# Reshaping a minibinder against a metal-sulfur cluster biosynthetic enzyme

The starting design is a 72-residue helical minibinder that lays its third helix across a patch of loops and helices on its target, a metal-sulfur cluster biosynthetic enzyme. All structures and binding outcomes here come from computation, not measurement.

Target sequence: MITKEDVLKAIEDVKHPAIDLSLVELGIVKTVEVENNKVKIIFAFPFPNIPIADMLINSIKQPIIGLGAEYEDSIVMMTEEEKQRFLMLEQSAWKGM

Starting design: DEYEFLDKAFRSLEEKYPGQREPFDRLIKALQYLKAAEDNEELYKQARYNFRSLFGANRDFILKPVEAYKNQ

At the centre, binder Y49 sits among target H16, F47, I50, F86 and E90. On either side, binder E42 and R52 form salt bridges with target K83 and E90, respectively. Binder L6, F51 and F55 gather around M97, the target's last residue.

## 1. R52->L, G56->K and R59->K

After these substitutions, does the binder bind more or less avidly? Far less avidly, the prediction says. The design has no reliable pose, so new contacts are unknown. It probably misses R52's salt bridge to target E90, which leucine cannot make, and perhaps R59's hydrogen bond to the target's G96 backbone.

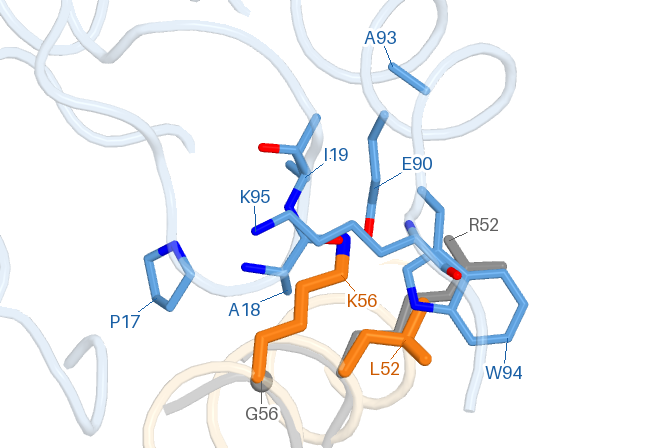
R52->L and G56->K overlaid on the earlier pose near target P17, E90 and W94, with old side chains gray, new ones orange and target residues blue. Each close-up shows one of several predicted models, with close polar atoms joined by dashes; the text counts only contacts that most of the models share.

## 2. K45->A and Q46->E

Does this design retain less affinity than the starting one? No, it is predicted to hold more, and becomes the current lead. The two positions still rest against target L87 and F47, though position 46 loses its hydrogen bond to the target's P48 backbone. The contacts don't explain the gain; a more negative binder surface may suit target K83.

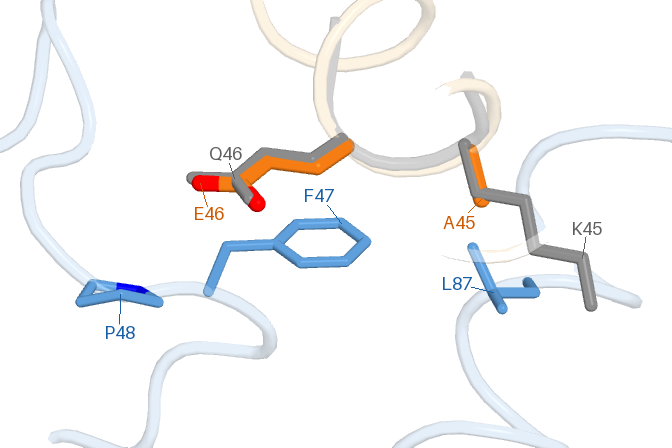
K45->A and Q46->E beside target F47, P48 and L87.

## 3. F51->Y and A57->D

Does this pair strengthen the binder's hold? No, predicted binding gets much weaker. In the lead, F51 touches target M97 and A57 touches target M55. The new design cannot be placed with confidence, but a hydroxyl and a charge plausibly make poor neighbours for greasy methionines.

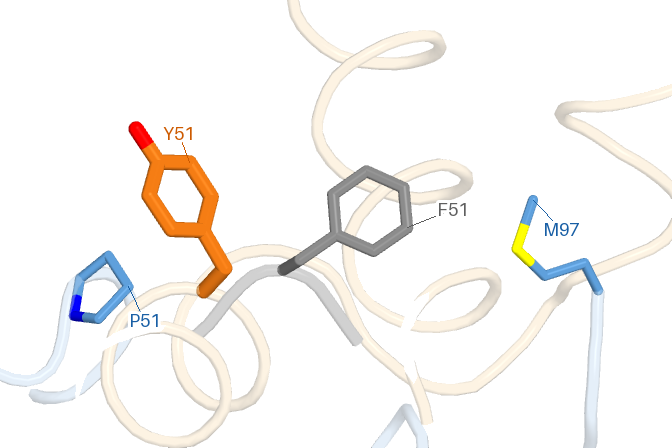
F51->Y on the earlier pose, near target P51 and M97.

## 4. E46->L, F55->H and A57->V

Would you call the result a stronger or weaker binder? Much weaker, as modelled, with no dependable pose. The original residues meet target F47, M97 and M55, respectively. Polar histidine may suit M97 poorly, or branched valine may crowd M55.

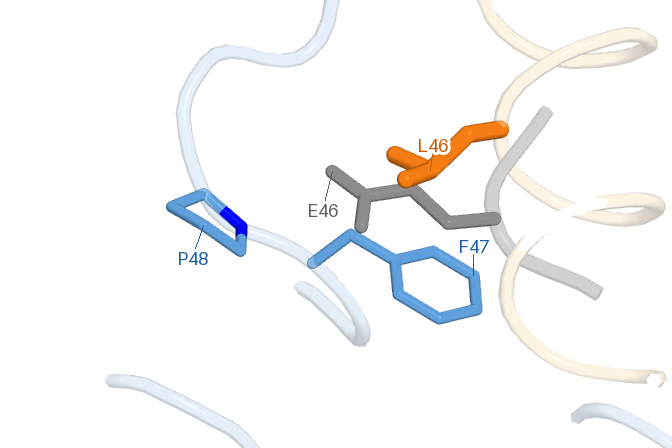
E46->L on the earlier pose, beside target F47 and P48.

## 5. E46->L, N50->L and R52->N

How do these substitutions affect the bound state? It is predicted to be greatly destabilised. The lead's contacts here are with target F47, P51, E90 and W94, and what replaces them is uncertain. Short, neutral asparagine cannot reproduce arginine's salt bridge, one likely cost.

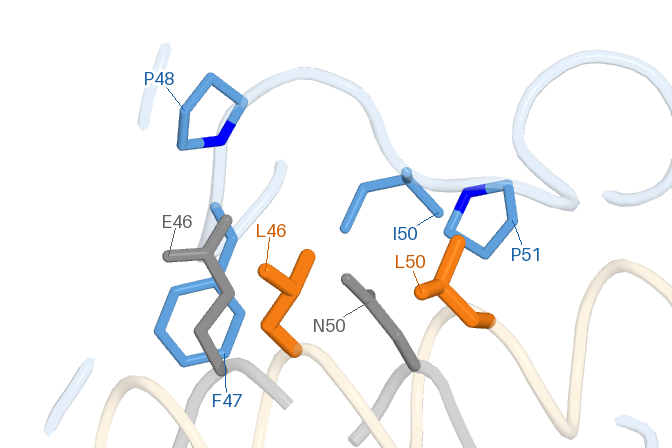
E46->L and N50->L on the earlier pose, near target F47 and P51.

## 6. A57->L and R59->L

Would you keep this design or drop it? Drop it; computed binding suffers badly, and no convincing pose emerges. Leucine's side chain cannot supply R59's hydrogen bond to target G96, and may be too large where A57 meets target M55.

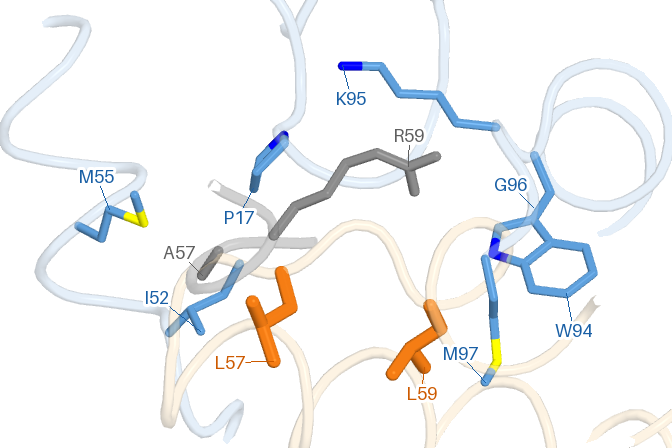
A57->L and R59->L on the earlier pose, near target M55 and G96.

## 7. A45->Y and E46->F

With two added aromatic rings, is binding more or less avid? Far less avid, by prediction. The rings still touch target L87 and F47, and binder R48 gains a hydrogen bond to target Q91. However, E42 loses its salt bridge to target K83, and R26 its hydrogen bond to the target's P51 backbone. The bulk may shift how the binder sits.

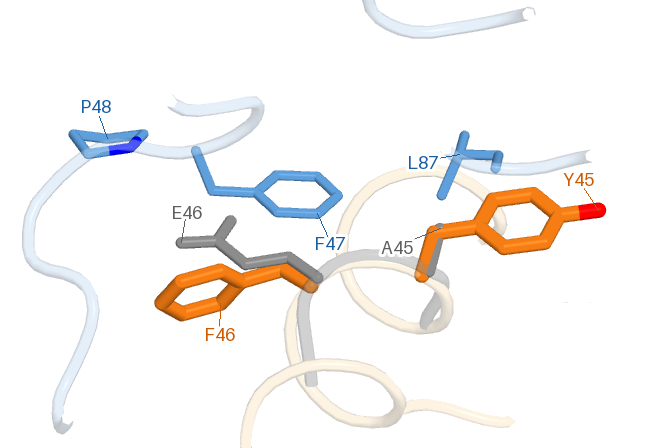
A45->Y and E46->F with target F47, P48 and L87.

## 8. P23->I and E67->R

Does this design retain less affinity than the current lead? No, its predicted affinity is higher, and both substitutions carry forward. Neither old residue touches the target steadily, nor does I23, but R67 hydrogen-bonds to the target's M97 backbone. Binder L63 also replaces F51 against that methionine. Arginine may suit the target's chain end, while removing proline may steady helix 2.

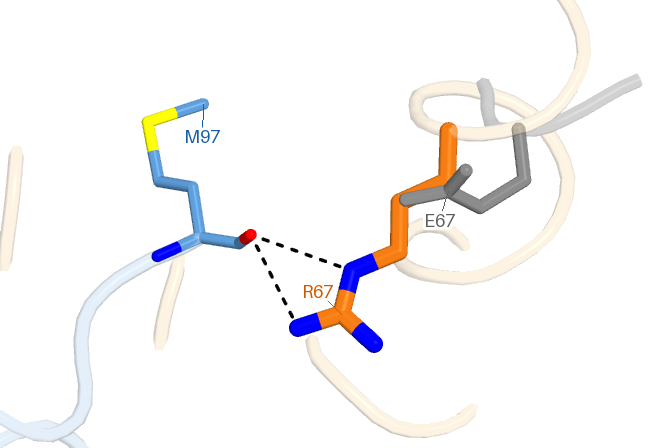
E67->R beside target M97.

## 9. R52->M and L63->A

Do these substitutions tighten the binder's grip? No, modelled binding weakens sharply. M52 still lies against target W94 but loses the E90 salt bridge, and A63 only grazes target M97. Binder Y49 also loses target E90, and R67 its hydrogen bond. New contacts, from F51 to target M97 and R59 to the target's P17 backbone, apparently cannot compensate.

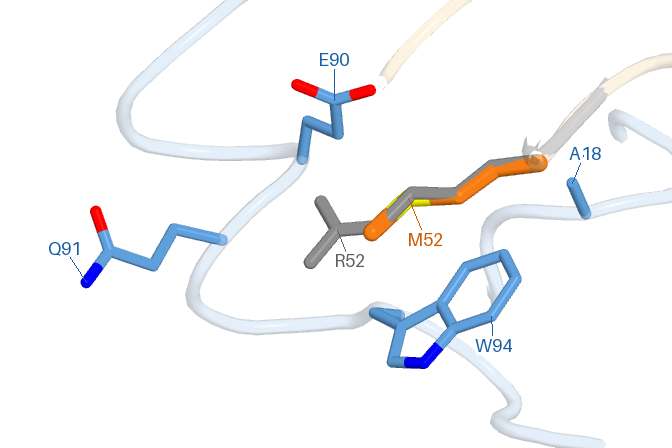
R52->M with target E90 and W94.

## 10. L54->I, F61->I and I62->V

Is the result a stronger or weaker binder? Stronger, as predicted, making this the current lead. L54 by now only brushes target I52, whereas I54 sits against target P51, and binder F51 regains target M97. Positions 61 and 62 make no lasting target contact before or after. Better hydrophobic fit is plausible, though no single substitution can take the credit.

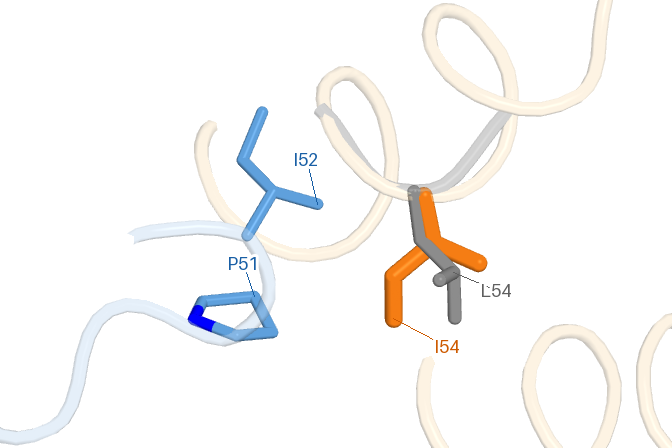
L54->I beside target P51 and I52.

## 11. E42->S and Y49->R

What does this pair do to the bound state? It severely destabilises the modelled complex, leaving no trustworthy pose. Serine gives up the salt bridge to target K83, and arginine probably cannot mimic the tyrosine ring among target F47, I50 and F86.

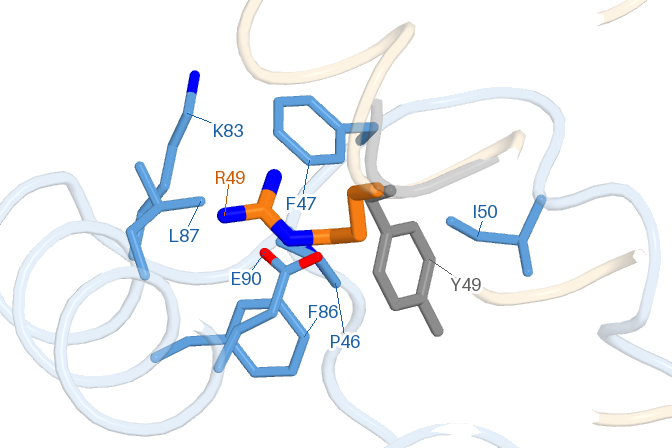
Y49->R on the earlier pose, among target F47, I50, F86 and E90.

## 12. L6->M, E46->Y and R59->K

Is this one to keep or drop? Drop it; expected binding falls steeply. In the lead, these positions touch target M97, F47, and K95 with G96, respectively. Lysine may not reproduce arginine's backbone hydrogen bond, but without a reliable pose the cause stays open.

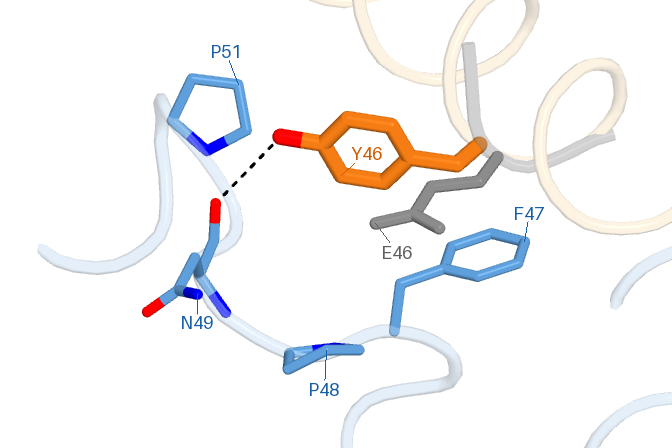
E46->Y near target F47 and P48.

## 13. E46->R, F51->Y and F55->I

Does the binder now bind more or less avidly? Less avidly, the prediction suggests. R46 keeps target F47 and adds packing and a backbone hydrogen bond at target P48. I55 keeps target M97 and adds W94, and binder V66 reaches M97, which Y51 now scarcely meets. The contacts don't readily explain the decline, and extra contacts need not mean a better design.

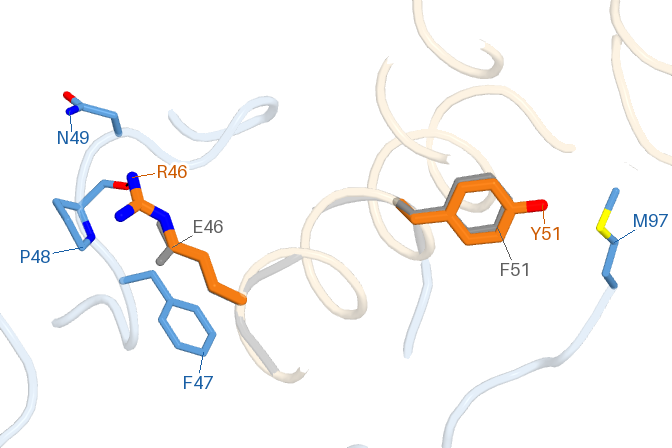
E46->R and F51->Y with target F47, P48 and M97.

## 14. N50->L, G56->M and R67->W

Does this design retain less affinity than the current lead? Yes, far less by prediction, and its placement is uncertain. N50 normally rests on target P51, and R67 bonds to the target's M97 backbone. G56 skims target P17 and A18, where a methionine may not fit.

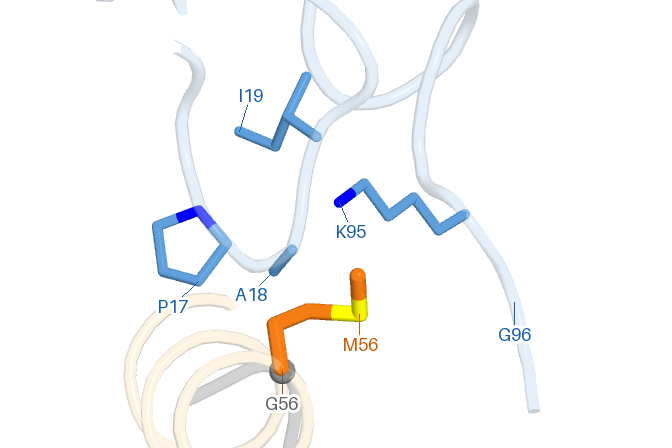
G56->M on the earlier pose, near target P17, A18 and I19.

## 15. Y49->N and R52->M

Does this pair strengthen the hold on the target? No, computed binding is much weaker, with no credible pose. The design gives up both the central aromatic ring and the charge that pairs with target E90, and either loss could be responsible.

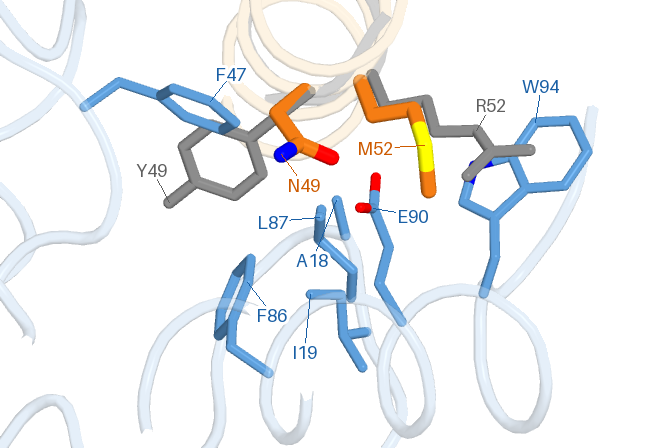
Y49->N and R52->M on the earlier pose, near target F47, F86, E90 and W94.

## 16. R26->K, E42->Q and Y49->I

Would these make a stronger or weaker binder? A much weaker one, as modelled. I49 touches target F47, F86, L87 and E90, but loses I50 and the hydrogen bond to H16, suggesting that hydrophobic bulk alone falls short. The salt bridge to target K83 also goes, as does R26's faint touch on target P51. Binder R48 pairs with target E90 without rescuing the design.

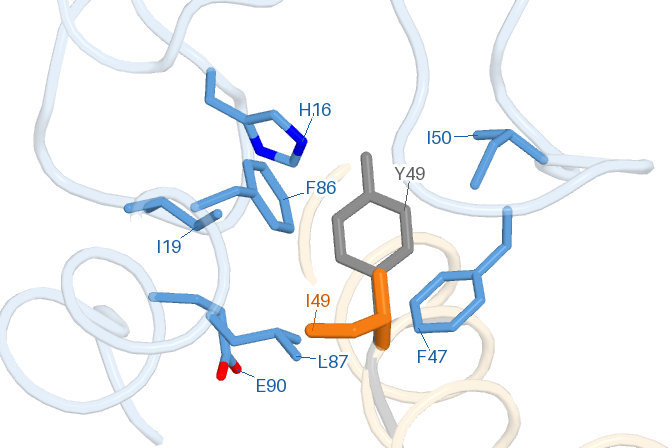
Y49->I among target H16, F47, I50 and F86.

## 17. E42->S, R59->A and R67->K

How does the bound state respond? It is predicted to be heavily destabilised. None of the new residues holds a steady contact, so the salt bridge to target K83 and hydrogen bonds to target G96 and M97 disappear. Binder F51 also leaves M97. The helix seems to lose anchors at both ends.

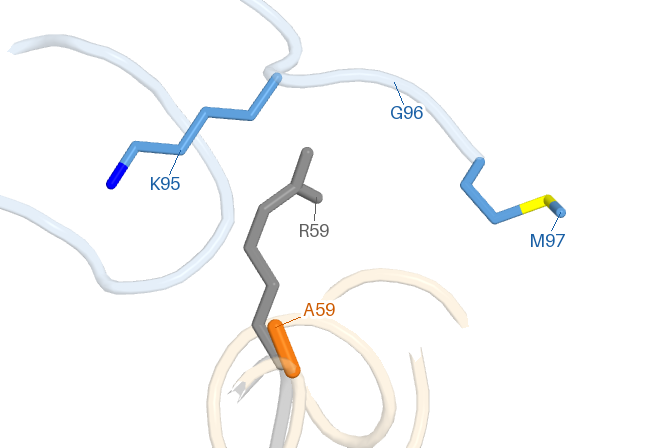
R59->A beside target K95, G96 and M97.

## 18. L6->I, E46->I and R67->M

Would you keep or drop this combination? Drop it; predicted binding suffers greatly. The isoleucines preserve contact with target M97 and F47, but M67 loses arginine's hydrogen bond. Binder E42, A45 and L63 also let go of target K83, L87 and M97, suggesting a wider loosening.

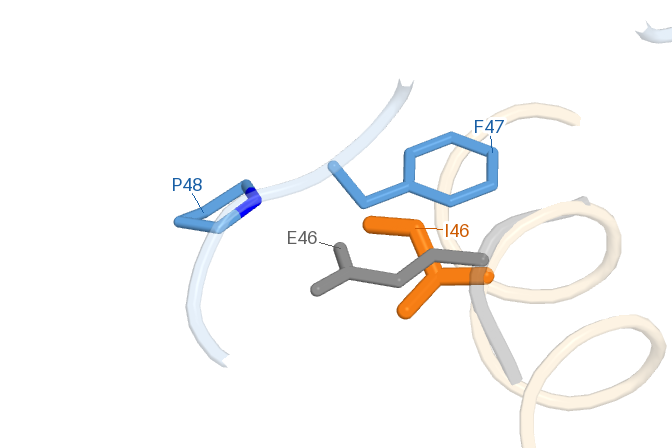
E46->I beside target F47 and P48.

## What this target wants

The best is design 10, which carries P23->I, K45->A, Q46->E, L54->I, F61->I, I62->V and E67->R. It is predicted to bind far better than the start, with a confidently modelled interface.

Final design: DEYEFLDKAFRSLEEKYPGQREIFDRLIKALQYLKAAEDNEELYAEARYNFRSIFGANRDIVLKPVRAYKNQ

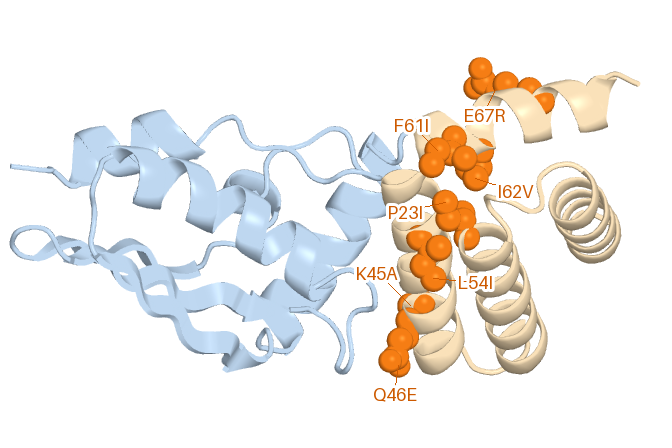
The final complex, with the target pale blue, the binder pale orange and side chains that differ from the start as orange spheres.

Because substitutions always come in groups, preferences at single positions are inferences. The predictions favor tyrosine at binder position 49, filling a largely hydrophobic site and hydrogen-bonding to target H16. They favor flanking it with glutamate at 42 and arginine at 52, paired with target K83 and E90.

At the target's tail, they favor arginines at binder positions 59 and 67 to hold the backbone, and nonpolar side chains at 6, 51, 55 and 63 around target M97. Elsewhere on the binder, they favor small residues at 45, 56 and 57, glutamate at 46, and isoleucine at 54 against target P51.

The predictions disfavor replacing the central tyrosine, removing the charged anchors, enlarging the small positions, or putting polar groups against the target's methionine side chains.